Fitting a nanobody to the surface of peptide methionine sulfoxide reductase MsrB

The surface of MsrB covered by this nanobody is mixed in character. A greasy groove runs between strands and loops, an exposed phenylalanine stands on a neighbouring loop, and charged side chains of both signs lie around them. MsrB is an enzyme that repairs oxidized methionine in proteins. Both the structures and the outcomes below were computed by a model that judges predicted interfaces; nothing was measured.

The target sequence is: MSNTKPSERDLKSRLTDEQFQVTQQKGTERAFTGKYVDHKADGTYRCVCCDAELFSSTHKYDSGSGWPSFWLPLAGEAVRTVRDESHGMVRDEVVCSACGAHLGHVFPDGPEPTGLRYCINSASLDFAGDD
The starting nanobody sequence is: QVQLQESGGGSVQAGGSLKLSCAASGRTDSIYAMGWFRQAPGQDREFVATIFRDGRTYYADSVKGRFTISRDNAKNTGYLQMNSLKPEDTAVYYCAAITPEDYGDMSPYDYWGQGTQVTVSS

A model of the two together, with the target as the first chain:
């Protein structure tokens, strides 16, 4: 077993209130306020909670939604989807496979080749640049 | 429950202008945001602009300063004014809508028009 899941107490002590509310309490950051909405640097987006690699800049695109958007995760097992019926709609929640942190939602309104839009909170991500 | 119909496409010389319209019908009071996307042959669909019910707008970098999105709520119609057109703007332009029940949360573009061709010649 690989267990890299940090405790809630550890996360609360090191995450900002917004990062904690998003990742641990299934919150959503306000549209267009996240630091990665317009971020264009080359690199890898990692889980802010456990540092697992989640998305590559090569899959990031401008969706106009107000949140960072990716058409594919870095690897098939990097994220997991969970059906979410909250707020009077059916959505697929996206969570970090390694630690279960809430990341955002995936929608079928994305570009080729996947047709998917991984709509992800900046507060769930930490960017590691290439060079 | 929402139908979108684009119009206003056509051919224009570089430097010219076109205005696209997106007429909405059905349950139009549920439309939270209207967006424009475009797709050229052999390329991925590209975001162009979005306008929200409260008037906020957002533009792709490639069109900022040249394109203006607006909406007329009385006519249930969105508009994309395209100025200083370039051959690179040639594409099929699609109107899309978001109809969330919860304004502050992530929502899909649920409704799409059939597209209108814009051709910009040099």
């Amino acid at each position: 077993m690989s267990n890299t899941k940090p405790s809630e107490r550890d996360l609360k002590s090191r995450l900002t209130d917004e990062q904690f509310q998003v990742t641990q309490q299934k919150g959503t950051e306000r549209a267009f306020t996240g630091k990665y909405v317009d971020h264009k640097a080359d690199g890898t987006y990692r889980c802010v909670c456990c540092d697992a690699e989640l998305f590559s800049s090569t899959h990031k695109y401008d969706s106009g939604s107000g949140w960072p958007s990716f058409w594919l995760p870095l690897a098939g097992e990097a994220v997991r989807t969970v059906r979410d019926e909250s707020h009077g709609m059916v959505r697929d929640e996206v969570v970090c496979s390694a630690c279960g942190a809430h990341l955002g939602h995936v929608f079928p309104d994305g570009p080729e080749p996947t047709g998917l839009r991984y709509c992800i909170n900046s507060a769930s991500l930490d960017f590691a640049g290439d060079d | 429950q929402v139908q979108l119909q684009e119009s206003g496409g056509g051919s224009v010389q570089a430097g010219g202008s076109l205005k696209l319209s997106c007429a909405a019908s059905g349950r139009t009071d549920s439309i939270y945001a209207m967006g424009w996307f475009r797709q050229a042959p052999g390329q991925d669909r590209e975001f162009v602009a979005t306008i929200f019910r409260d008037g906020r707008t957002y533009y792709a970098d490639s069109v900022k300063g040249r394109f203006t999105i607006s909406r007329d709520n009385a006519k249930n119609t969105g508009y994309l004014q395209m100025n200083s057109l370039k051959p690179e703007d040639t594409a099929v332009y699609y109107c899309a809508a978001i109809t969330p029940e919860d304004y502050g949360d992530m929502s899909p573009y649920d409704y799409w028009g059939q597209g209108t061709q814009v051709t910009v010649s040099s």

Residues are numbered sequentially along each chain. In the starting model, the nanobody's third loop (CDR3) supplied most of the contacts. Its Met106 filled the groove formed by the target's Thr28, Trp67, Gly104, Phe107, Cys119, Ile120 and Asn121. Beside it, the binder's Asp105 formed a salt bridge with target Arg91. The second loop (CDR2) lay over target Phe32, using Phe52 and Tyr58, while framework residue Phe47 rested on target Asp62, Ser63 and Gly64. Each round below compares a variant with the parent sequence, the best design up to that point.

The first round tested P108L, a mutation in CDR3. It ranked worse, and the parent sequence stayed. Pro108 had rested against target Phe107; with leucine the model gave no reliable placement, so the new contacts cannot be read. One possible reason is that leucine lacks proline's rigid ring, leaving the loop freer to move.

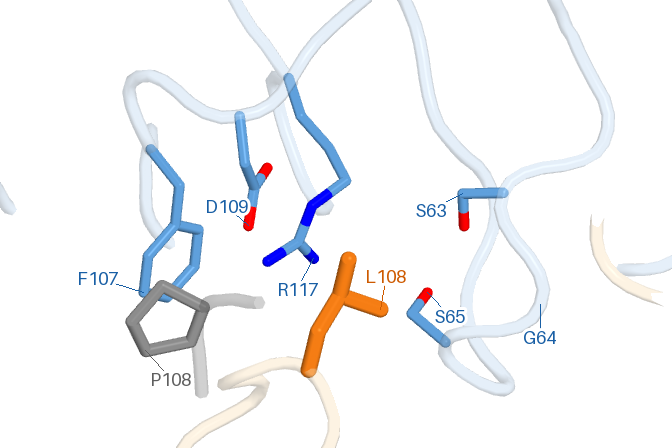
Close-up of P108L near target residues Ser63, Gly64, Ser65, Phe107, Asp109 and Arg117, with the old side chain gray, the new one orange and the target's residues blue. In every panel, a dashed line is a polar contact in that particular model; only those that persist from model to model count as bonds in the text.

The next mutation was Y58R, in CDR2. The predicted effect was close to neutral, so the parent sequence was kept. Tyr58 had touched target Phe32, Asp38 and Gly64, with a hydrogen bond to Asp38. Arginine kept the contacts with Phe32 and Gly64 and formed salt bridges with target Asp38 and Asp62. The new charge pairing probably offset the loss of the aromatic ring.

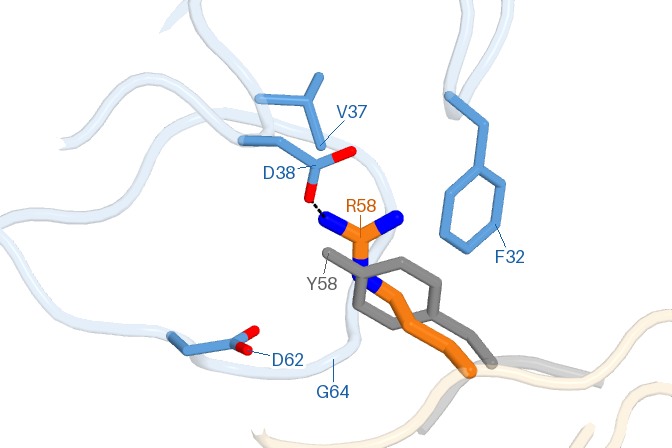
Close-up of Y58R with target residues Phe32, Val37, Asp38, Asp62 and Gly64.

M106E then changed the residue in the middle of the groove. It scored far below the parent sequence and was dropped. Methionine had been surrounded by largely nonpolar target surface, including Trp67 and Phe107, and the model could not place its replacement with confidence. Glutamate's negative charge is probably costly to bury there.

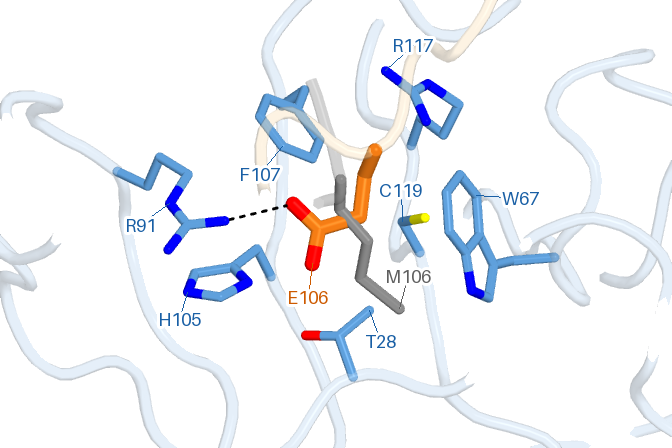
Close-up of M106E with target residues Thr28, Trp67, Arg91, His105, Phe107, Arg117 and Cys119.

Y109N, at the far end of CDR3, was the following mutation. A large predicted loss resulted, and the parent sequence remained in place. Tyr109 had lain against target Asp109 and bonded to it through its own backbone. No dependable pose emerged for asparagine, whose smaller, polar side chain offers much less surface for contact, a likely part of the loss.

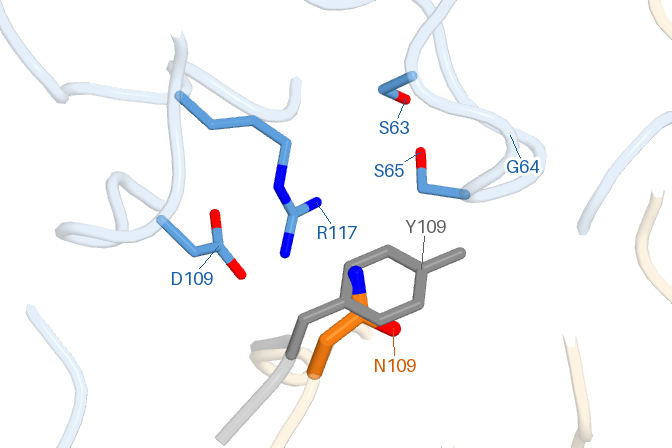
Close-up of Y109N with target residues Ser63, Gly64, Ser65, Asp109 and Arg117.

In the next round, D105H altered the acidic residue beside Met106. The variant ranked worse and was not carried forward. Asp105 had formed a hydrogen bond with target Thr28 and a salt bridge with target Arg91. The model was unsure where the histidine variant would sit, but histidine cannot supply the negative charge that paired with Arg91, which may explain the loss.

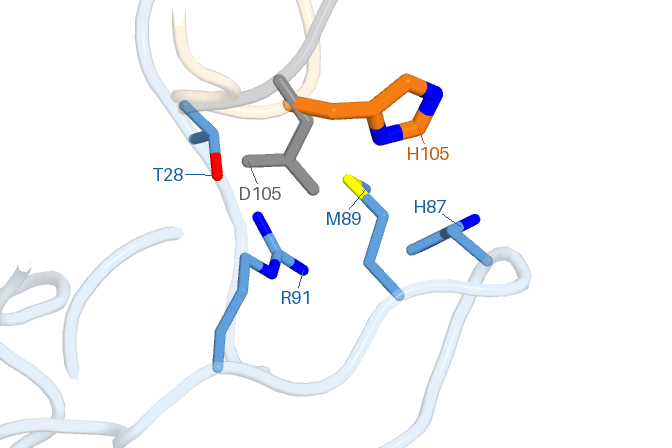
Close-up of D105H with target residues Thr28, His87, Met89 and Arg91.

Position 106 was revisited with M106Y, which puts an aromatic ring where methionine had been. This was expected to hurt binding badly, and the parent sequence stood. Again the predicted placement was too uncertain to read contacts from. Tyrosine is bulkier and more rigid than methionine, so it may not fit the groove that methionine's slim, flexible chain had filled.

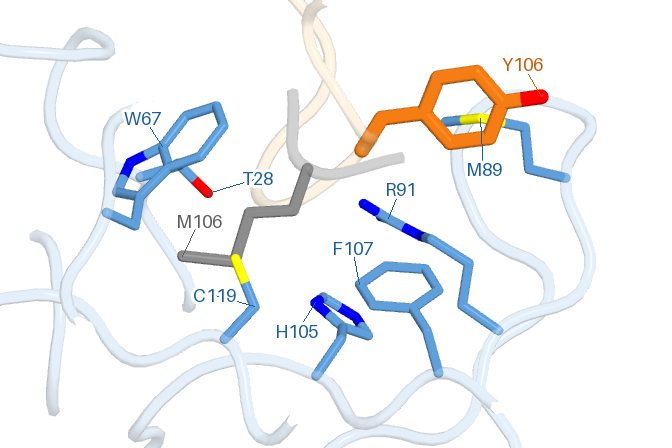
Close-up of M106Y with target residues Thr28, Trp67, Met89, Arg91, His105, Phe107 and Cys119.

F52L replaced one hydrophobic CDR2 residue with a smaller one. It ranked better and became the new parent sequence. Both side chains touched target Phe32, but the whole binder shifted. Binder Tyr32 now reached Phe32, Tyr58 reached target Val37, and Arg56 formed a salt bridge with target Asp38, while hydrogen bonds from Arg45, Thr50 and Asp102 disappeared. Leucine's smaller size may have allowed this closer grouping around Phe32.

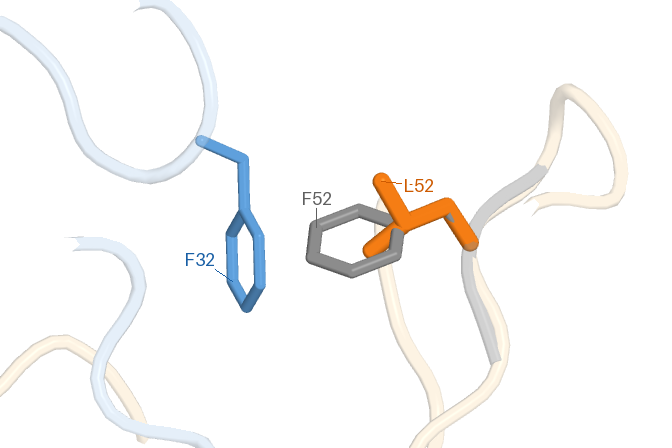
Close-up of F52L beside target residue Phe32, with the old binder laid onto the new pose.

From this new parent, Y58S cut the CDR2 tyrosine down to a small polar residue. The predicted effect was strongly negative, so the mutation was discarded. Tyr58 had covered target Phe32, Val37 and Asp38; serine kept only a hydrogen bond to Asp38. Salt bridges from binder Arg56 and Lys64 were also lost. The missing hydrophobic surface is the simplest explanation.

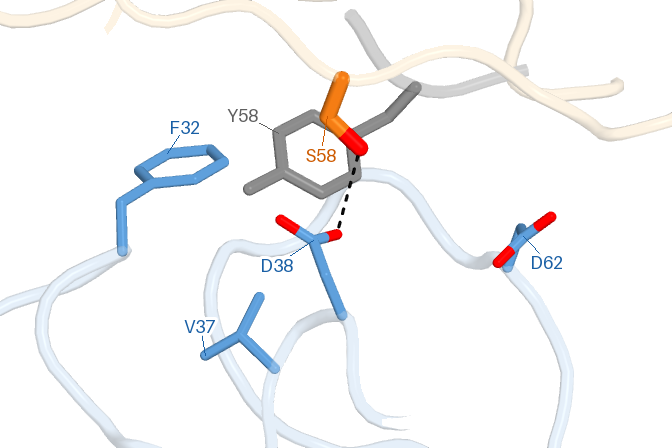
Close-up of Y58S with target residues Phe32, Val37, Asp38 and Asp62.

L52A shortened the leucine gained earlier. It scored far below the parent sequence, which was retained. Leu52 had touched target Phe32, whereas alanine made no lasting contact with the target. Binder Ala33 did move against Phe32, and Thr50 bonded to the backbone of target Gly64, but these gains evidently did not compensate. Alanine is probably too short to cover the phenylalanine.

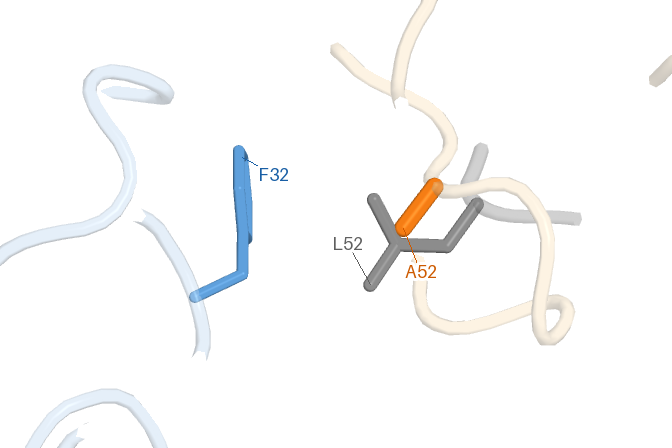
Close-up of L52A with target residue Phe32.

Two CDR2 mutations came together next: L52F, which restored the original phenylalanine, and Y59L. The pair ranked worse, leaving the parent sequence unchanged. Phe52 still touched target Phe32, but the pose shifted, and the contact of binder Tyr32 with Phe32 and the Arg56 salt bridge with target Asp38 were lost. Tyr59's slight contact with target Asp62 also vanished. The loss of these contacts may explain the result, though the two mutations cannot be separated.

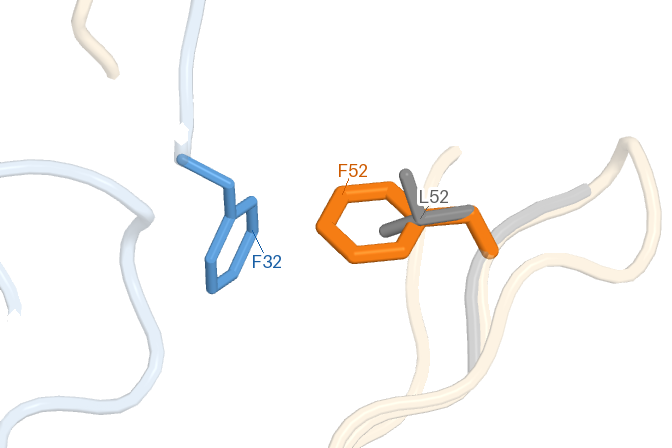
Close-up of L52F beside target residue Phe32, with the old binder laid onto the new pose.

S107V swapped a small polar CDR3 residue for a hydrophobic one. A predicted gain followed, and this variant became the parent sequence. Ser107 had only grazed target Trp67 and Met89, while Val107 settled against target Phe107. Elsewhere, binder Asp61 gained a salt bridge with target Lys40, although Arg56 lost its salt bridge with Asp38 and Tyr58 its hydrogen bond there. Valine's nonpolar surface probably suits the aromatic ring better than serine's hydroxyl.

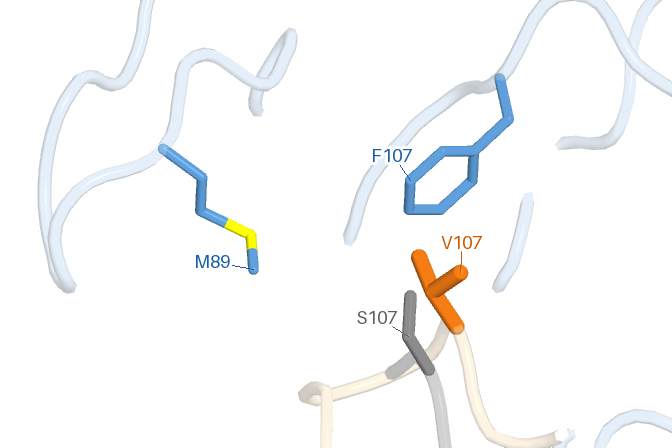
Close-up of S107V with target residues Met89 and Phe107.

A33R placed a long, positively charged side chain in the first loop (CDR1), where alanine had made no lasting target contact. It was expected to hurt badly and was set aside. The arginine lay near target Arg117, and the binder shifted, moving Phe47 from target Asp62, Ser63 and Gly64 to Pro108 and Asp109. Repulsion between the two positive charges is a likely cause.

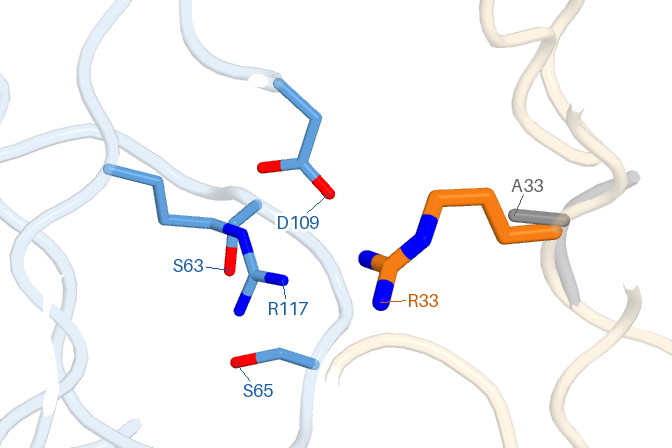
Close-up of A33R with target residues Ser63, Ser65, Asp109 and Arg117, with the old binder laid onto the new pose.

Y58F and Y59F were introduced together, each removing a hydroxyl from a CDR2 tyrosine. The double mutant ranked better and was carried forward as the parent sequence. Phe58 kept the contacts with target Phe32 and Asp38 and added Val37; Phe59, like Tyr59, only skimmed Asp62. Tyr58 had no hydrogen bond to lose in this parent, so a less polar ring may simply suit the site better. The pairing leaves each mutation's share unknown.

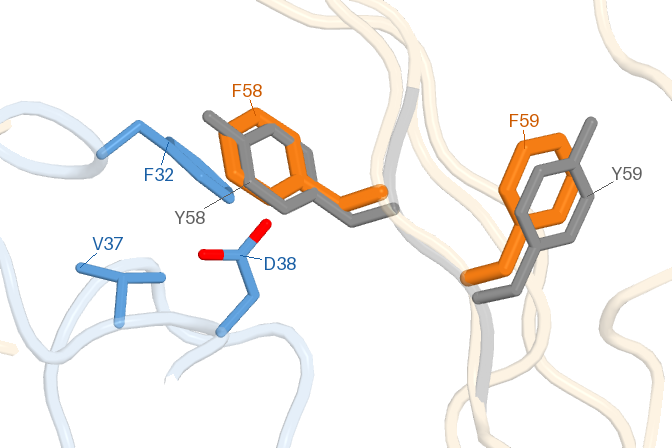
Close-up of Y58F and Y59F with target residues Phe32, Val37 and Asp38.

F58L and Y109Q were then combined, one in CDR2 and one in CDR3. The predicted loss was large, and the parent sequence was kept. Phe58 had covered target Phe32, Val37 and Asp38, while Tyr109 had rested on Gly64 and bonded to its backbone. Neither replacement was placed with confidence. Losing two aromatic rings at once may have weakened both ends of the interface, but the blame cannot be divided.

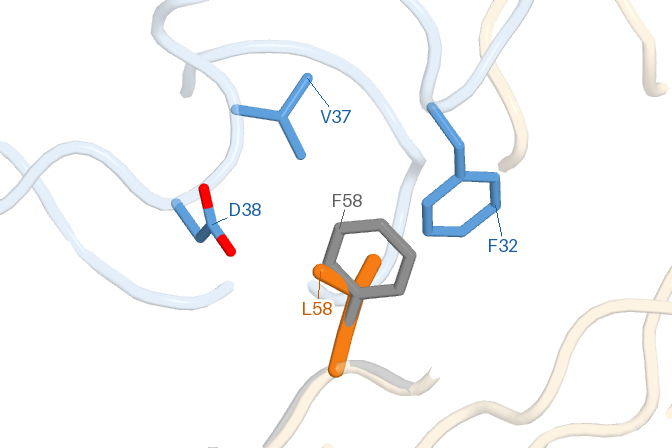
Close-up of F58L with target residues Phe32, Val37 and Asp38, with the variant laid onto the earlier design's pose.

The next pair was F58Y, restoring the earlier tyrosine, and D105Y. It ranked far worse and was rejected. Tyr58 kept Phe32 and bonded to its backbone, but lost Val37 and Asp38. Tyr105 gained contacts with target His87 and kept Met89, yet the backbone hydrogen bond from Asp105 to Arg91 was gone, as was Met106's to Arg117. These losses may outweigh the gains, though neither mutation was tested alone in this parent.

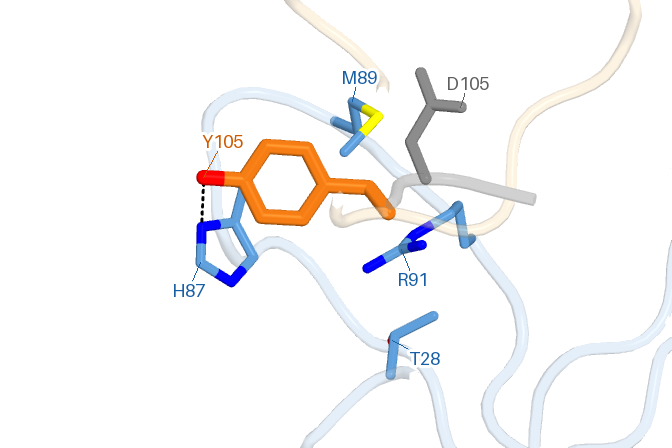
Close-up of D105Y with target residues Thr28, His87, Met89 and Arg91.

The best design overall is therefore the double mutant Y58F and Y59F, which also carries F52L and S107V. It is predicted to be a large improvement on the starting nanobody.

The final nanobody sequence is: QVQLQESGGGSVQAGGSLKLSCAASGRTDSIYAMGWFRQAPGQDREFVATILRDGRTFFADSVKGRFTISRDNAKNTGYLQMNSLKPEDTAVYYCAAITPEDYGDMVPYDYWGQGTQVTVSS

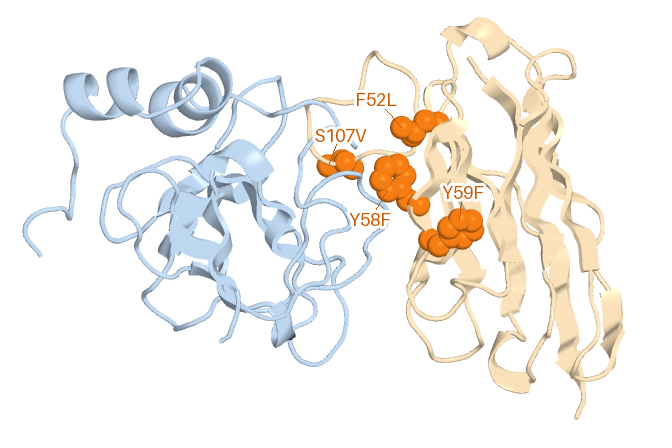
The whole final complex, with the target pale blue, the binder pale orange and the side chains that differ from the start shown as orange spheres.

For this target, the predictions favor a hydrophobic hold at two places. Around target Phe32, they favor leucine at binder position 52, since alanine fared far worse and phenylalanine did worse both at the start and when restored alongside Y59L. Position 58 appears to want a broad side chain, with phenylalanine ahead in the final context; serine lost heavily, while arginine was roughly neutral in the original pose. In the groove, methionine at 106 outdid both glutamate and tyrosine, and valine at 107 improved on serine by meeting target Phe107. Proline at 108 and tyrosine at 109 are best kept, though the evidence at 109 is partly from a paired change. Aspartate at 105 also looks worth keeping: histidine ranked worse, and tyrosine failed only in combination. What to avoid is charge buried in the groove, small or polar replacements over Phe32, and added positive charge near target Arg117.